Side-chain changes in a nanobody against ribosomal protein uL11

The nanobody covers a surface of bacterial uL11, a protein of the large ribosomal subunit, where a charged helical stretch lies beside a short piece of strand and several loops. All structures and binding effects described here are computed, and none has been measured.

Target sequence: MAKHIIAVRRLILNAGKATPAYPVGPILGTYGINLGIFVKDYNAQTAALAGYEVPVEVTIYTDRSFTMRVLQPTVASLLRHAAGIKKGASEPGRQKAGRITREQLRHIAERKMAEFSVIDLAGAEKVVAGTASSMGIEITN

Starting nanobody: QVQLQESGGGLVQAGGSLRLSCAVSGIAVSLLNFYWYRQAPGKQRELVAIINKAGRTKYADSAKGRFTISRDNTKNTVYLQMDNLKPEDTAVYYCNAELYVLEYWGQGTQVTVSS

Backbone model:
């Protein structure tokens, strides 16, 4: 019998630092795939991206094999890096967590233009600005 | 070391065509998202065209219908075909490659469109 997809799962992991623990184990462990192979491959593919949160899309097949597609870092981690912070504010609007310029915001939006789902730059800028606001990151000129 | 080298710029009459090349060494172009940018004197750098690693393309409004970005995996080179050139297309054109968050830039090539 040819193998078929039984699940497609998306995880957000710290680049280069995946382990079989949470969230990998609880999410992927139920499918019976080799978690050791998964974490080794993810960490190898993301080794150069240390400091970013990098999503991965895992396609799981009936024979318990899997493939993975490493995605672009999250907008949130791109913003944290640009603002020079490790985490966003715990309570956005109460205290600013960091600052980026409009040029930095536009650059992040330009990177997101490579994604199939992004229609135009104006829309991408709105999404990035909204994420910055939710993280308590101030946009300056 | 990943390096990008632009070529193909020059002086051209309005209505003419140029083909820019971005030769890549150190990594296969099939692994990268590619961007063409341009910057005219006194203006901000602007995005012109994108080809992602899956081969999908997008263009700035100013480039749509006139410019075509393409990739040749065998020659490890990305191109920007520029047709029906206008004086306002005069700028330094830069190729930019992205491997996730890592960015590589060429030094740029001058395009000058005379009326």
């Amino acid at each position: 019998m040819a193998k078929h997809i039984i699940a497609v799962r998306r995880l957000i992991l710290n680049a280069g630092k995946a382990t079989p623990a949470y969230p990998v184990g609880p999410i992927l462990g139920t499918y019976g795939i080799n978690l050791g192979i998964f974490v080794k491959d993810y960490n190898a593919q993301t080794a150069a991206l240390a400091g970013y949160e990098v999503p991965v899309e895992v396609t799981i097949y009936t024979d318990r094999s899997f493939t993975m597609r490493v995605l672009q870092p999250t907008v949130a981690s791109l913003l944290r890096h640009a603002a020079g912070i490790k985490k966003g504010a715990s309570e956005p609007g109460r205290q600013k967590a960091g600052r980026i310029t409009r040029e930095q915001l536009r650059h992040i939006a330009e990177r997101k233009m490579a994604e199939f789902s992004v229609i135009d730059l104006a829309g991408a800028e709105k999404v990035v600005a909204g994420t910055a606001s939710s993280m308590g990151i101030e946009i300056t000129n | 070391q990943v390096q990008l080298q632009e070529s193909g710029g020059g002086l051209v009459q309005a209505g003419g065509s140029l083909r820019l090349s971005c030769a890549v060494s150190g990594i296969a172009v099939s692994l990268l998202n590619f961007y063409w940018y341009r910057q005219a004197p006194g203006k901000q750098r602007e995005l012109v065209a994108i080809i992602n690693k899956a081969g999908r393309t997008k263009y700035a409004d100013s480039a749509k219908g006139r410019f075509t970005i393409s990739r040749d995996n065998t020659k490890n080179t990305v191109y920007l075909q520029m047709d029906n050139l206008k004086p306002e297309d005069t700028a330094v054109y830069y190729c930019n490659a992205e491997l996730y968050v890592l960015e590589y830039w060429g030094q740029g090539t001058q395009v000058t469109v005379s009326s």

Both chains are numbered sequentially, without an antibody numbering scheme. At the start, the nanobody's CDR1 and CDR2 loops gather around target Ala114, its framework meets target Glu110, and CDR3 reaches from target Arg111 to a hydrophobic patch around Leu49. Each step alters the template, meaning the best design so far, and is compared with it. Changed residues always belong to the nanobody.

The first step changes Asn33 to Gly in CDR1 and Ile50 to Val in CDR2. Both original residues rest on target Ala114, and Ile50 also meets Met113. Predicted binding is greatly reduced, and the model cannot place the variant reliably. Shortening two side chains around one small alanine may leave a gap.

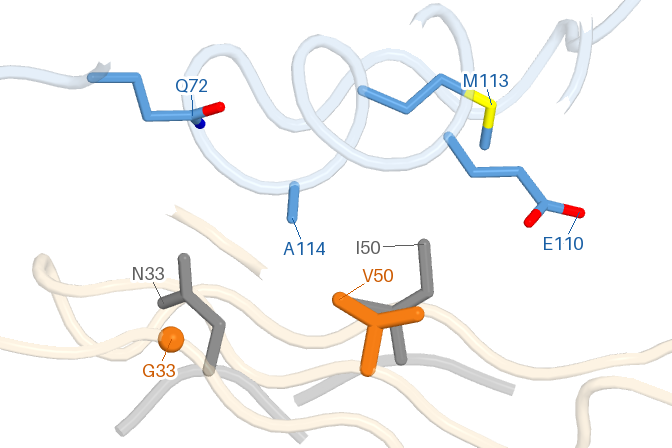
Ile50 to Val and Asn33 to Gly near target Met113 and Ala114, with old side chains gray, new ones orange and target residues blue, as in all close-ups. Throughout, dashed lines are the polar contacts of just the one model drawn; the discussion ignores those that don't recur across predictions.

Next come Tyr35 to Glu in CDR1 and Tyr100 to Phe in CDR3. Tyr35 lies against target Arg111 and hydrogen bonds to its backbone, while Tyr100 covers target Leu49 and Val70. The variant scores far below the template, with no dependable binding geometry. Losing the ring at 35 or the hydroxyl at 100 could be responsible.

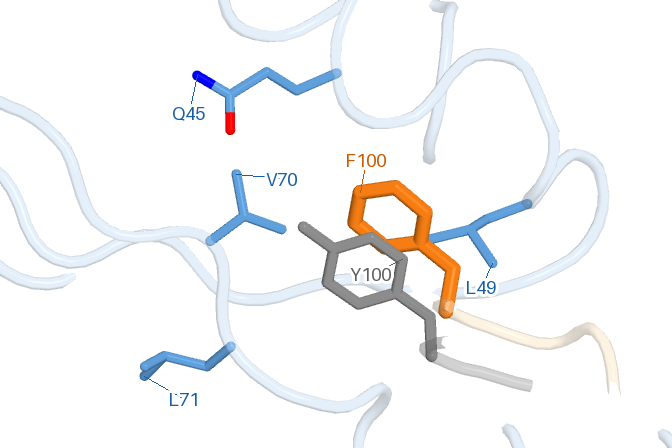
Tyr100 to Phe, overlaid on the earlier design's pose, with target Leu49, Val70 and Leu71.

Step three changes Asn52 to Tyr and Arg56 to Ala in CDR2. Asn52 touches target Ala114 and hydrogen bonds to its backbone, and Arg56 leans on target Phe116. Computed binding goes down sharply, and the arrangement of the complex is uncertain. A bulky ring may not fit at 52, and alanine probably cannot reach the target from 56.

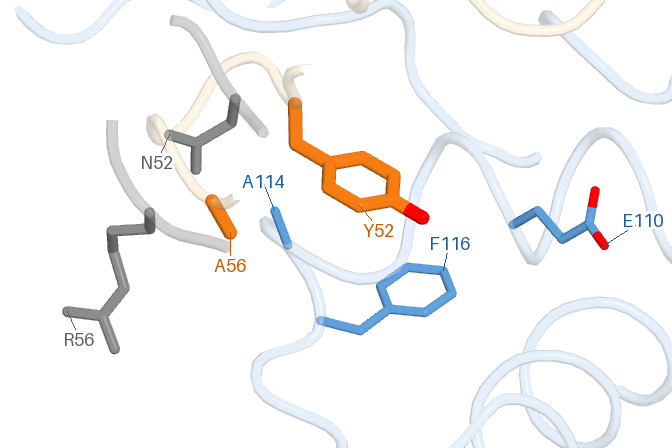
Asn52 to Tyr and Arg56 to Ala near target Ala114 and Phe116.

Step four changes Ala28 to Thr in CDR1 and Ala54 to Glu in CDR2, where neither alanine has a lasting target contact. Predicted binding is improved, and this design becomes the template. Glu54 forms a salt bridge with target Arg69, and the nanobody's Glu98 now lies against target Arg111. Thr28 makes no steady contact, so the new charge pair is the likelier cause.

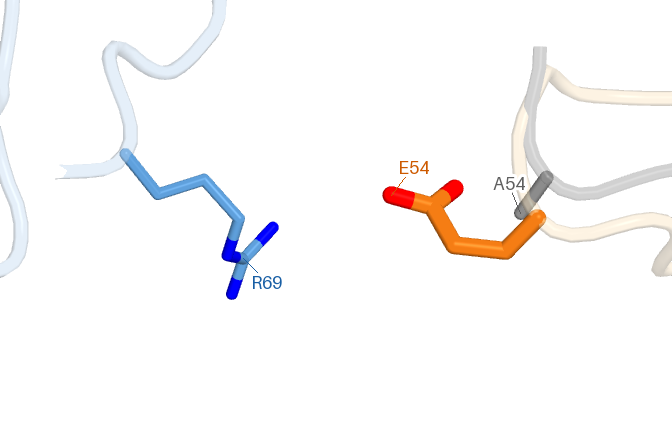
Ala54 to Glu beside target Arg69.

Step five combines Leu31 to Glu in CDR1 with Lys53 to Arg and Lys58 to Ile in CDR2. Leu31 has no steady partner, Lys53 grazes target Val70, and Lys58 rests on target Met113 while hydrogen bonding to the backbone there and at Phe116. The variant scores above the template, and all three changes are kept. Arg53 hydrogen bonds to the backbone of target Val70, despite lying against the like-charged Arg69. Ile58 retains the Met113 contact, and Glu31 stays free. The new bond and a nonpolar neighbor for methionine may outweigh the lost contacts, which include Tyr35's backbone bond and Ile50's hold on target Met113.

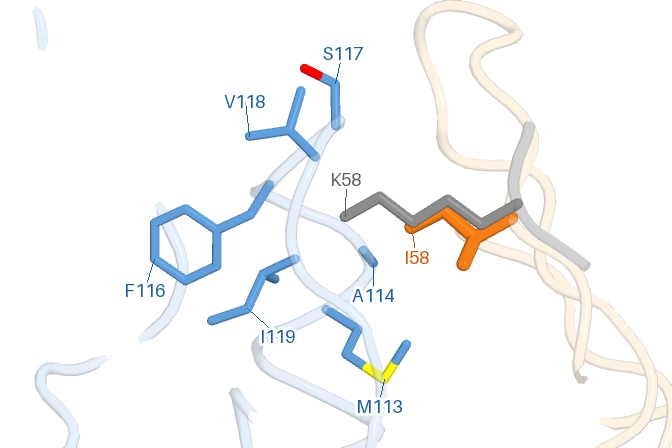
Lys58 to Ile near target Met113 and Phe116.

The following step changes Ile50 to Arg, Arg56 to Asn and, in CDR3, Glu103 to Gln. Ile50 sits on target Ala114, Arg56 brushes target Ser117, and Glu103 has a hydrogen bond to target His107 and a salt bridge to Arg111. Computed binding goes down steeply, and no trustworthy complex emerges. Placing a long cation at a nonpolar contact and neutralizing a salt bridge are both plausible costs.

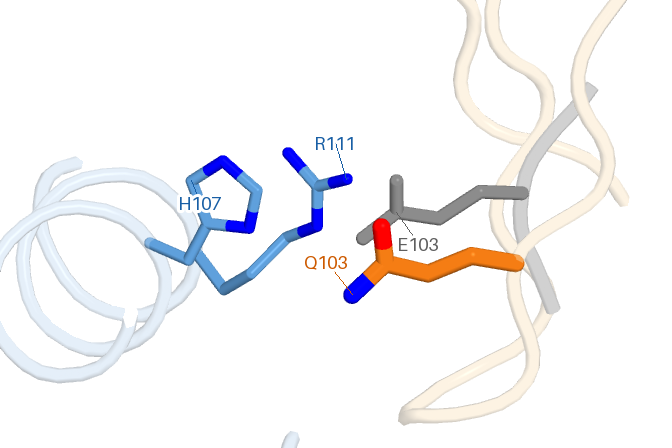
Glu103 to Gln with target His107 and Arg111.

Step seven changes Asn96 to Phe and Tyr100 to Arg in CDR3. Asn96 hydrogen bonds to target Arg111, and Tyr100 spans target Leu49, Val70 and Leu71. Predicted binding is reduced. Phe96 settles against target His107 without the hydrogen bond, and Arg100 leaves target Leu71 while its backbone bonds to Arg111. Although Glu98 gains a salt bridge to target Arg111, the original pair seems to suit these sites better.

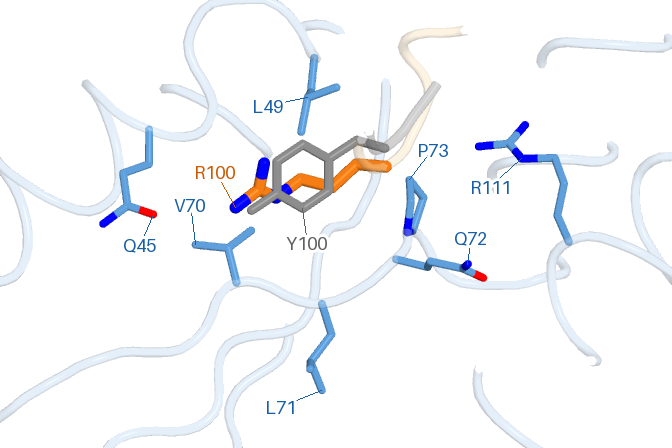
Tyr100 to Arg with target Leu49, Val70, Leu71 and Arg111.

Step eight changes Thr28 to Ser and Glu98 to Ser. Thr28 has no regular contact, whereas Glu98 in CDR3 hydrogen bonds to target Gln72 and touches Arg111. Predicted binding is essentially unchanged, so the template stays. Ser98 hardly reaches either partner, but Tyr35 and Ile50 recover the contacts lost in step five, which may compensate.

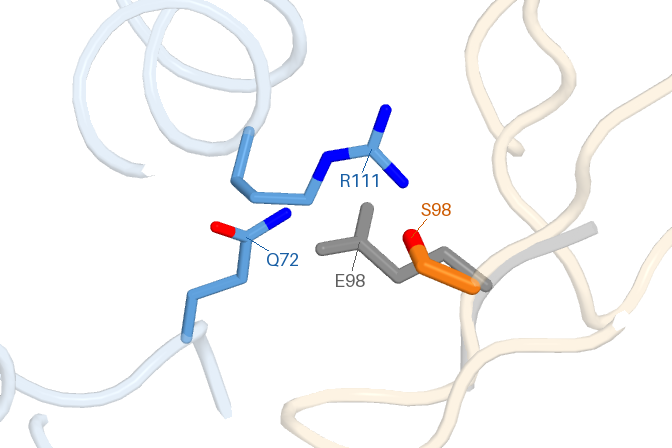
Glu98 to Ser near target Gln72 and Arg111.

Step nine changes Asn52 to Lys, Arg53 to Leu and Ile58 to Gln. These CDR2 residues hold, respectively, the backbone of target Ala114, the backbone of Val70 and the side chain of Met113. The design scores far below the template and cannot be positioned with confidence. Both backbone hydrogen bonds are probably lost, although the three effects cannot be separated.

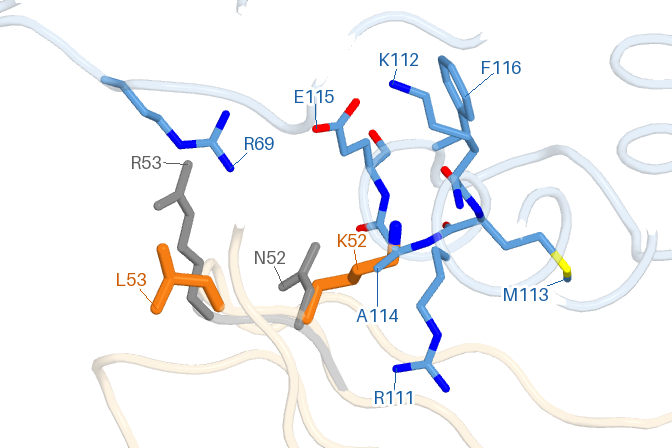
Arg53 to Leu and Asn52 to Lys, overlaid on the earlier design's pose, near target Arg69 and Ala114.

Step ten pairs Glu98 to Ser with Leu102 to Thr in CDR3. Glu98 contacts target Gln72 and Arg111, and Leu102 has no stable partner. Computed binding goes up, and both changes enter the template. Ser98 only skims the target and Thr102 stays clear, but Tyr35 and Ile50 again recover their contacts, and Glu103 now also lies against target Arg111. Since Ser98 brings no gain in step eight, Thr102 may help indirectly, though its own contacts offer no explanation.

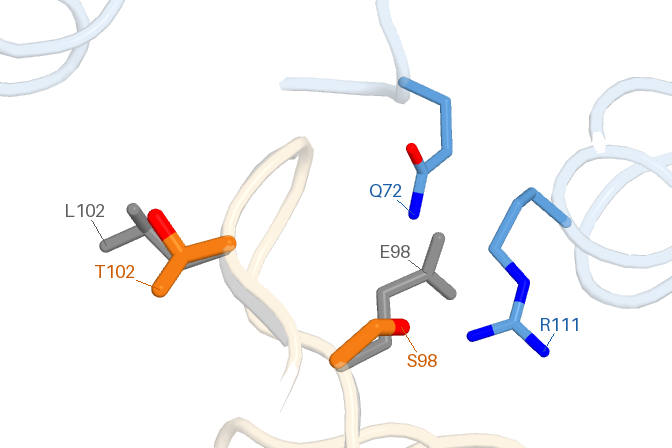
Glu98 to Ser and Leu102 to Thr, with target Gln72 and Arg111.

Step eleven changes Asn52 to Asp, Ile58 to Arg and Tyr100 to Pro. Asn52 bonds to the backbone of target Ala114, Ile58 meets target Met113, and Tyr100 covers the hydrophobic patch and bonds to the backbone of target Val70. Predicted binding is strongly reduced. Asp52 and Arg58 make only glancing contact, and Pro100 keeps target Leu49 and gains Pro73 but gives up Val70 and Leu71. Aspartate lacks asparagine's hydrogen-bond donor and proline lacks tyrosine's reach, so the interface probably loosens at both sites.

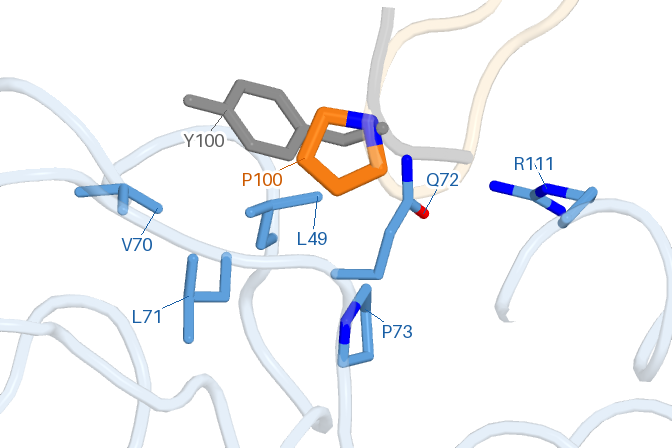
Tyr100 to Pro with target Leu49, Val70, Leu71 and Pro73.

In step twelve the changes are Asn52 to Gly and Arg53 to Glu. The old residues hydrogen bond to the target backbone at Ala114 and Val70, with Arg53 close to the positive Arg69. The result scores far below the template. Glu53 forms a salt bridge with target Arg69, but Gly52 has no lasting contact. Better charge pairing apparently cannot make up for two missing backbone bonds.

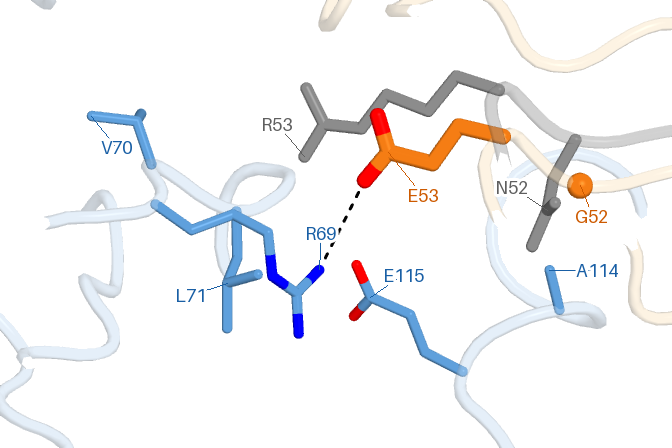
Arg53 to Glu and Asn52 to Gly with target Arg69, Val70 and Ala114.

Step thirteen changes Ser98 to Thr and Glu103 to Asp. Ser98 skims target Gln72 and Arg111, while Glu103 engages His107 and Arg111. The variant scores about level with the template and is not adopted. Thr98 adds a hydrogen bond to target Arg111, and Asp103 preserves both polar links with less packing, suggesting that either acid can serve here.

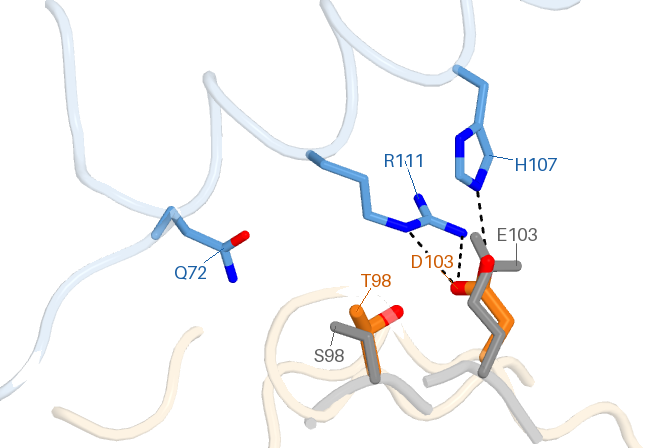
Glu103 to Asp and Ser98 to Thr with target Gln72, His107 and Arg111.

Step fourteen changes Arg53 to Lys, Glu54 to Leu and Arg56 to Gly. Arg53 bonds to the backbone of target Val70, Glu54 pairs with target Arg69, and Arg56 in this template bonds to the target backbone at Met113, Ala114 and Phe116. Computed binding goes down. Lys53 scarcely reaches the target, and Leu54 and Gly56 make no steady contact, so the loss of these polar links is the likely cause.

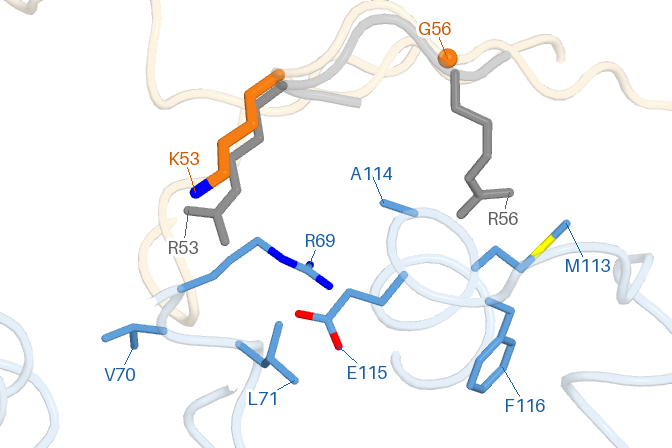
Arg56 to Gly and Arg53 to Lys with target Val70, Met113, Ala114 and Phe116.

Step fifteen brings Arg56 to Asn, Ser98 to Asp and Leu99 to Arg. Arg56 holds the target backbone, Ser98 lightly touches target Gln72 and Arg111, and Leu99 in CDR3 has no steady partner. Predicted binding is reduced. Asp98 gains a salt bridge with target Arg111 and Arg99 stays free, but Asn56 merely brushes target Ser117. Asparagine seems too short to replace arginine's bonds, and Tyr35 also loses its backbone bond.

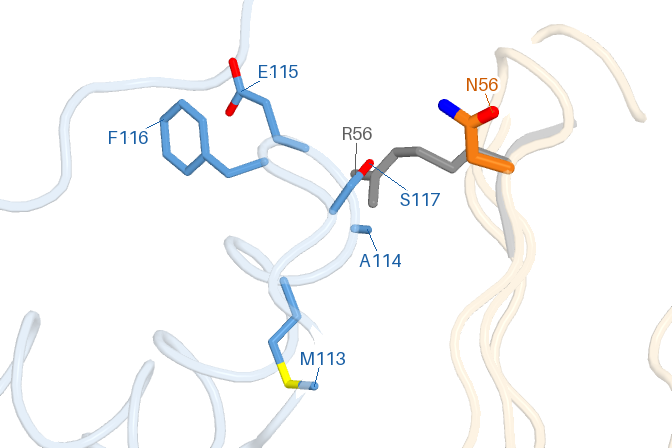
Arg56 to Asn beside target Met113, Ala114, Phe116 and Ser117.

Step sixteen changes Asn52 to Gln, Arg53 to Lys and Ile58 to Val, at the contacts with target Ala114, Val70 and Met113, respectively. The variant scores below the template. Val58 still meets target Met113 and Gln52 still touches Ala114, but neither Gln52 nor Lys53 keeps its backbone hydrogen bond. These bonds appear to need a particular geometry that similar side chains do not supply.

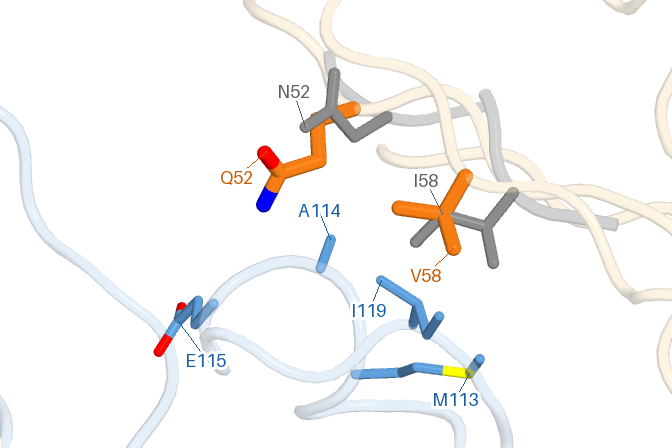
Ile58 to Val and Asn52 to Gln near target Met113 and Ala114.

The best design is the template from step ten, carrying Thr28, Glu31, Arg53, Glu54, Ile58, Ser98 and Thr102. Its predicted binding is far above that of the starting nanobody, and confidence in its modelled interface is moderate.

Final nanobody: QVQLQESGGGLVQAGGSLRLSCAVSGITVSELNFYWYRQAPGKQRELVAIINREGRTIYADSAKGRFTISRDNTKNTVYLQMDNLKPEDTAVYYCNASLYVTEYWGQGTQVTVSS

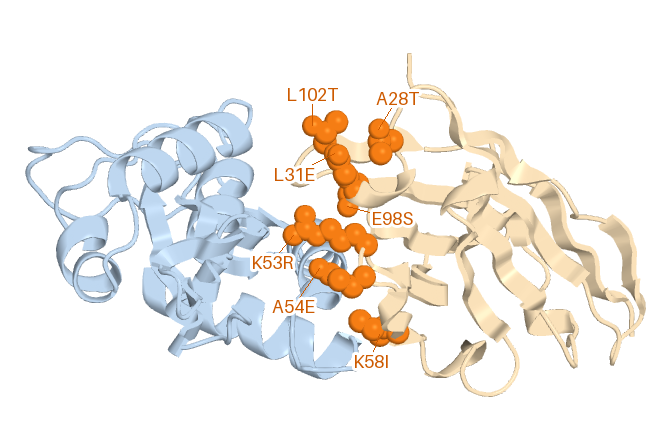
The final complex, with the target pale blue, the nanobody pale orange and side chains that differ from the start as orange spheres.

Because changes always come in groups, the role of any single position remains an inference. The predictions favor a binder that hydrogen bonds to the target's exposed backbone, using Asn52 at Ala114, Arg53 at Val70 and Arg56 along Met113 to Phe116. They favor an acid at nanobody position 54 for target Arg69 and another at 103 for target His107 and Arg111, with Tyr35, Tyr37 and Asn96 also engaging the target's Arg111. Nonpolar cover comes from Ile50 and Ile58 at target Met113, and from Tyr100 and Val101 over the patch around target Leu49. Position 98 accepts glutamate, serine or threonine. The predictions argue against replacing Asn52, Arg56 or Tyr100, putting charge at nonpolar contacts, or giving up backbone hydrogen bonds for an extra salt bridge.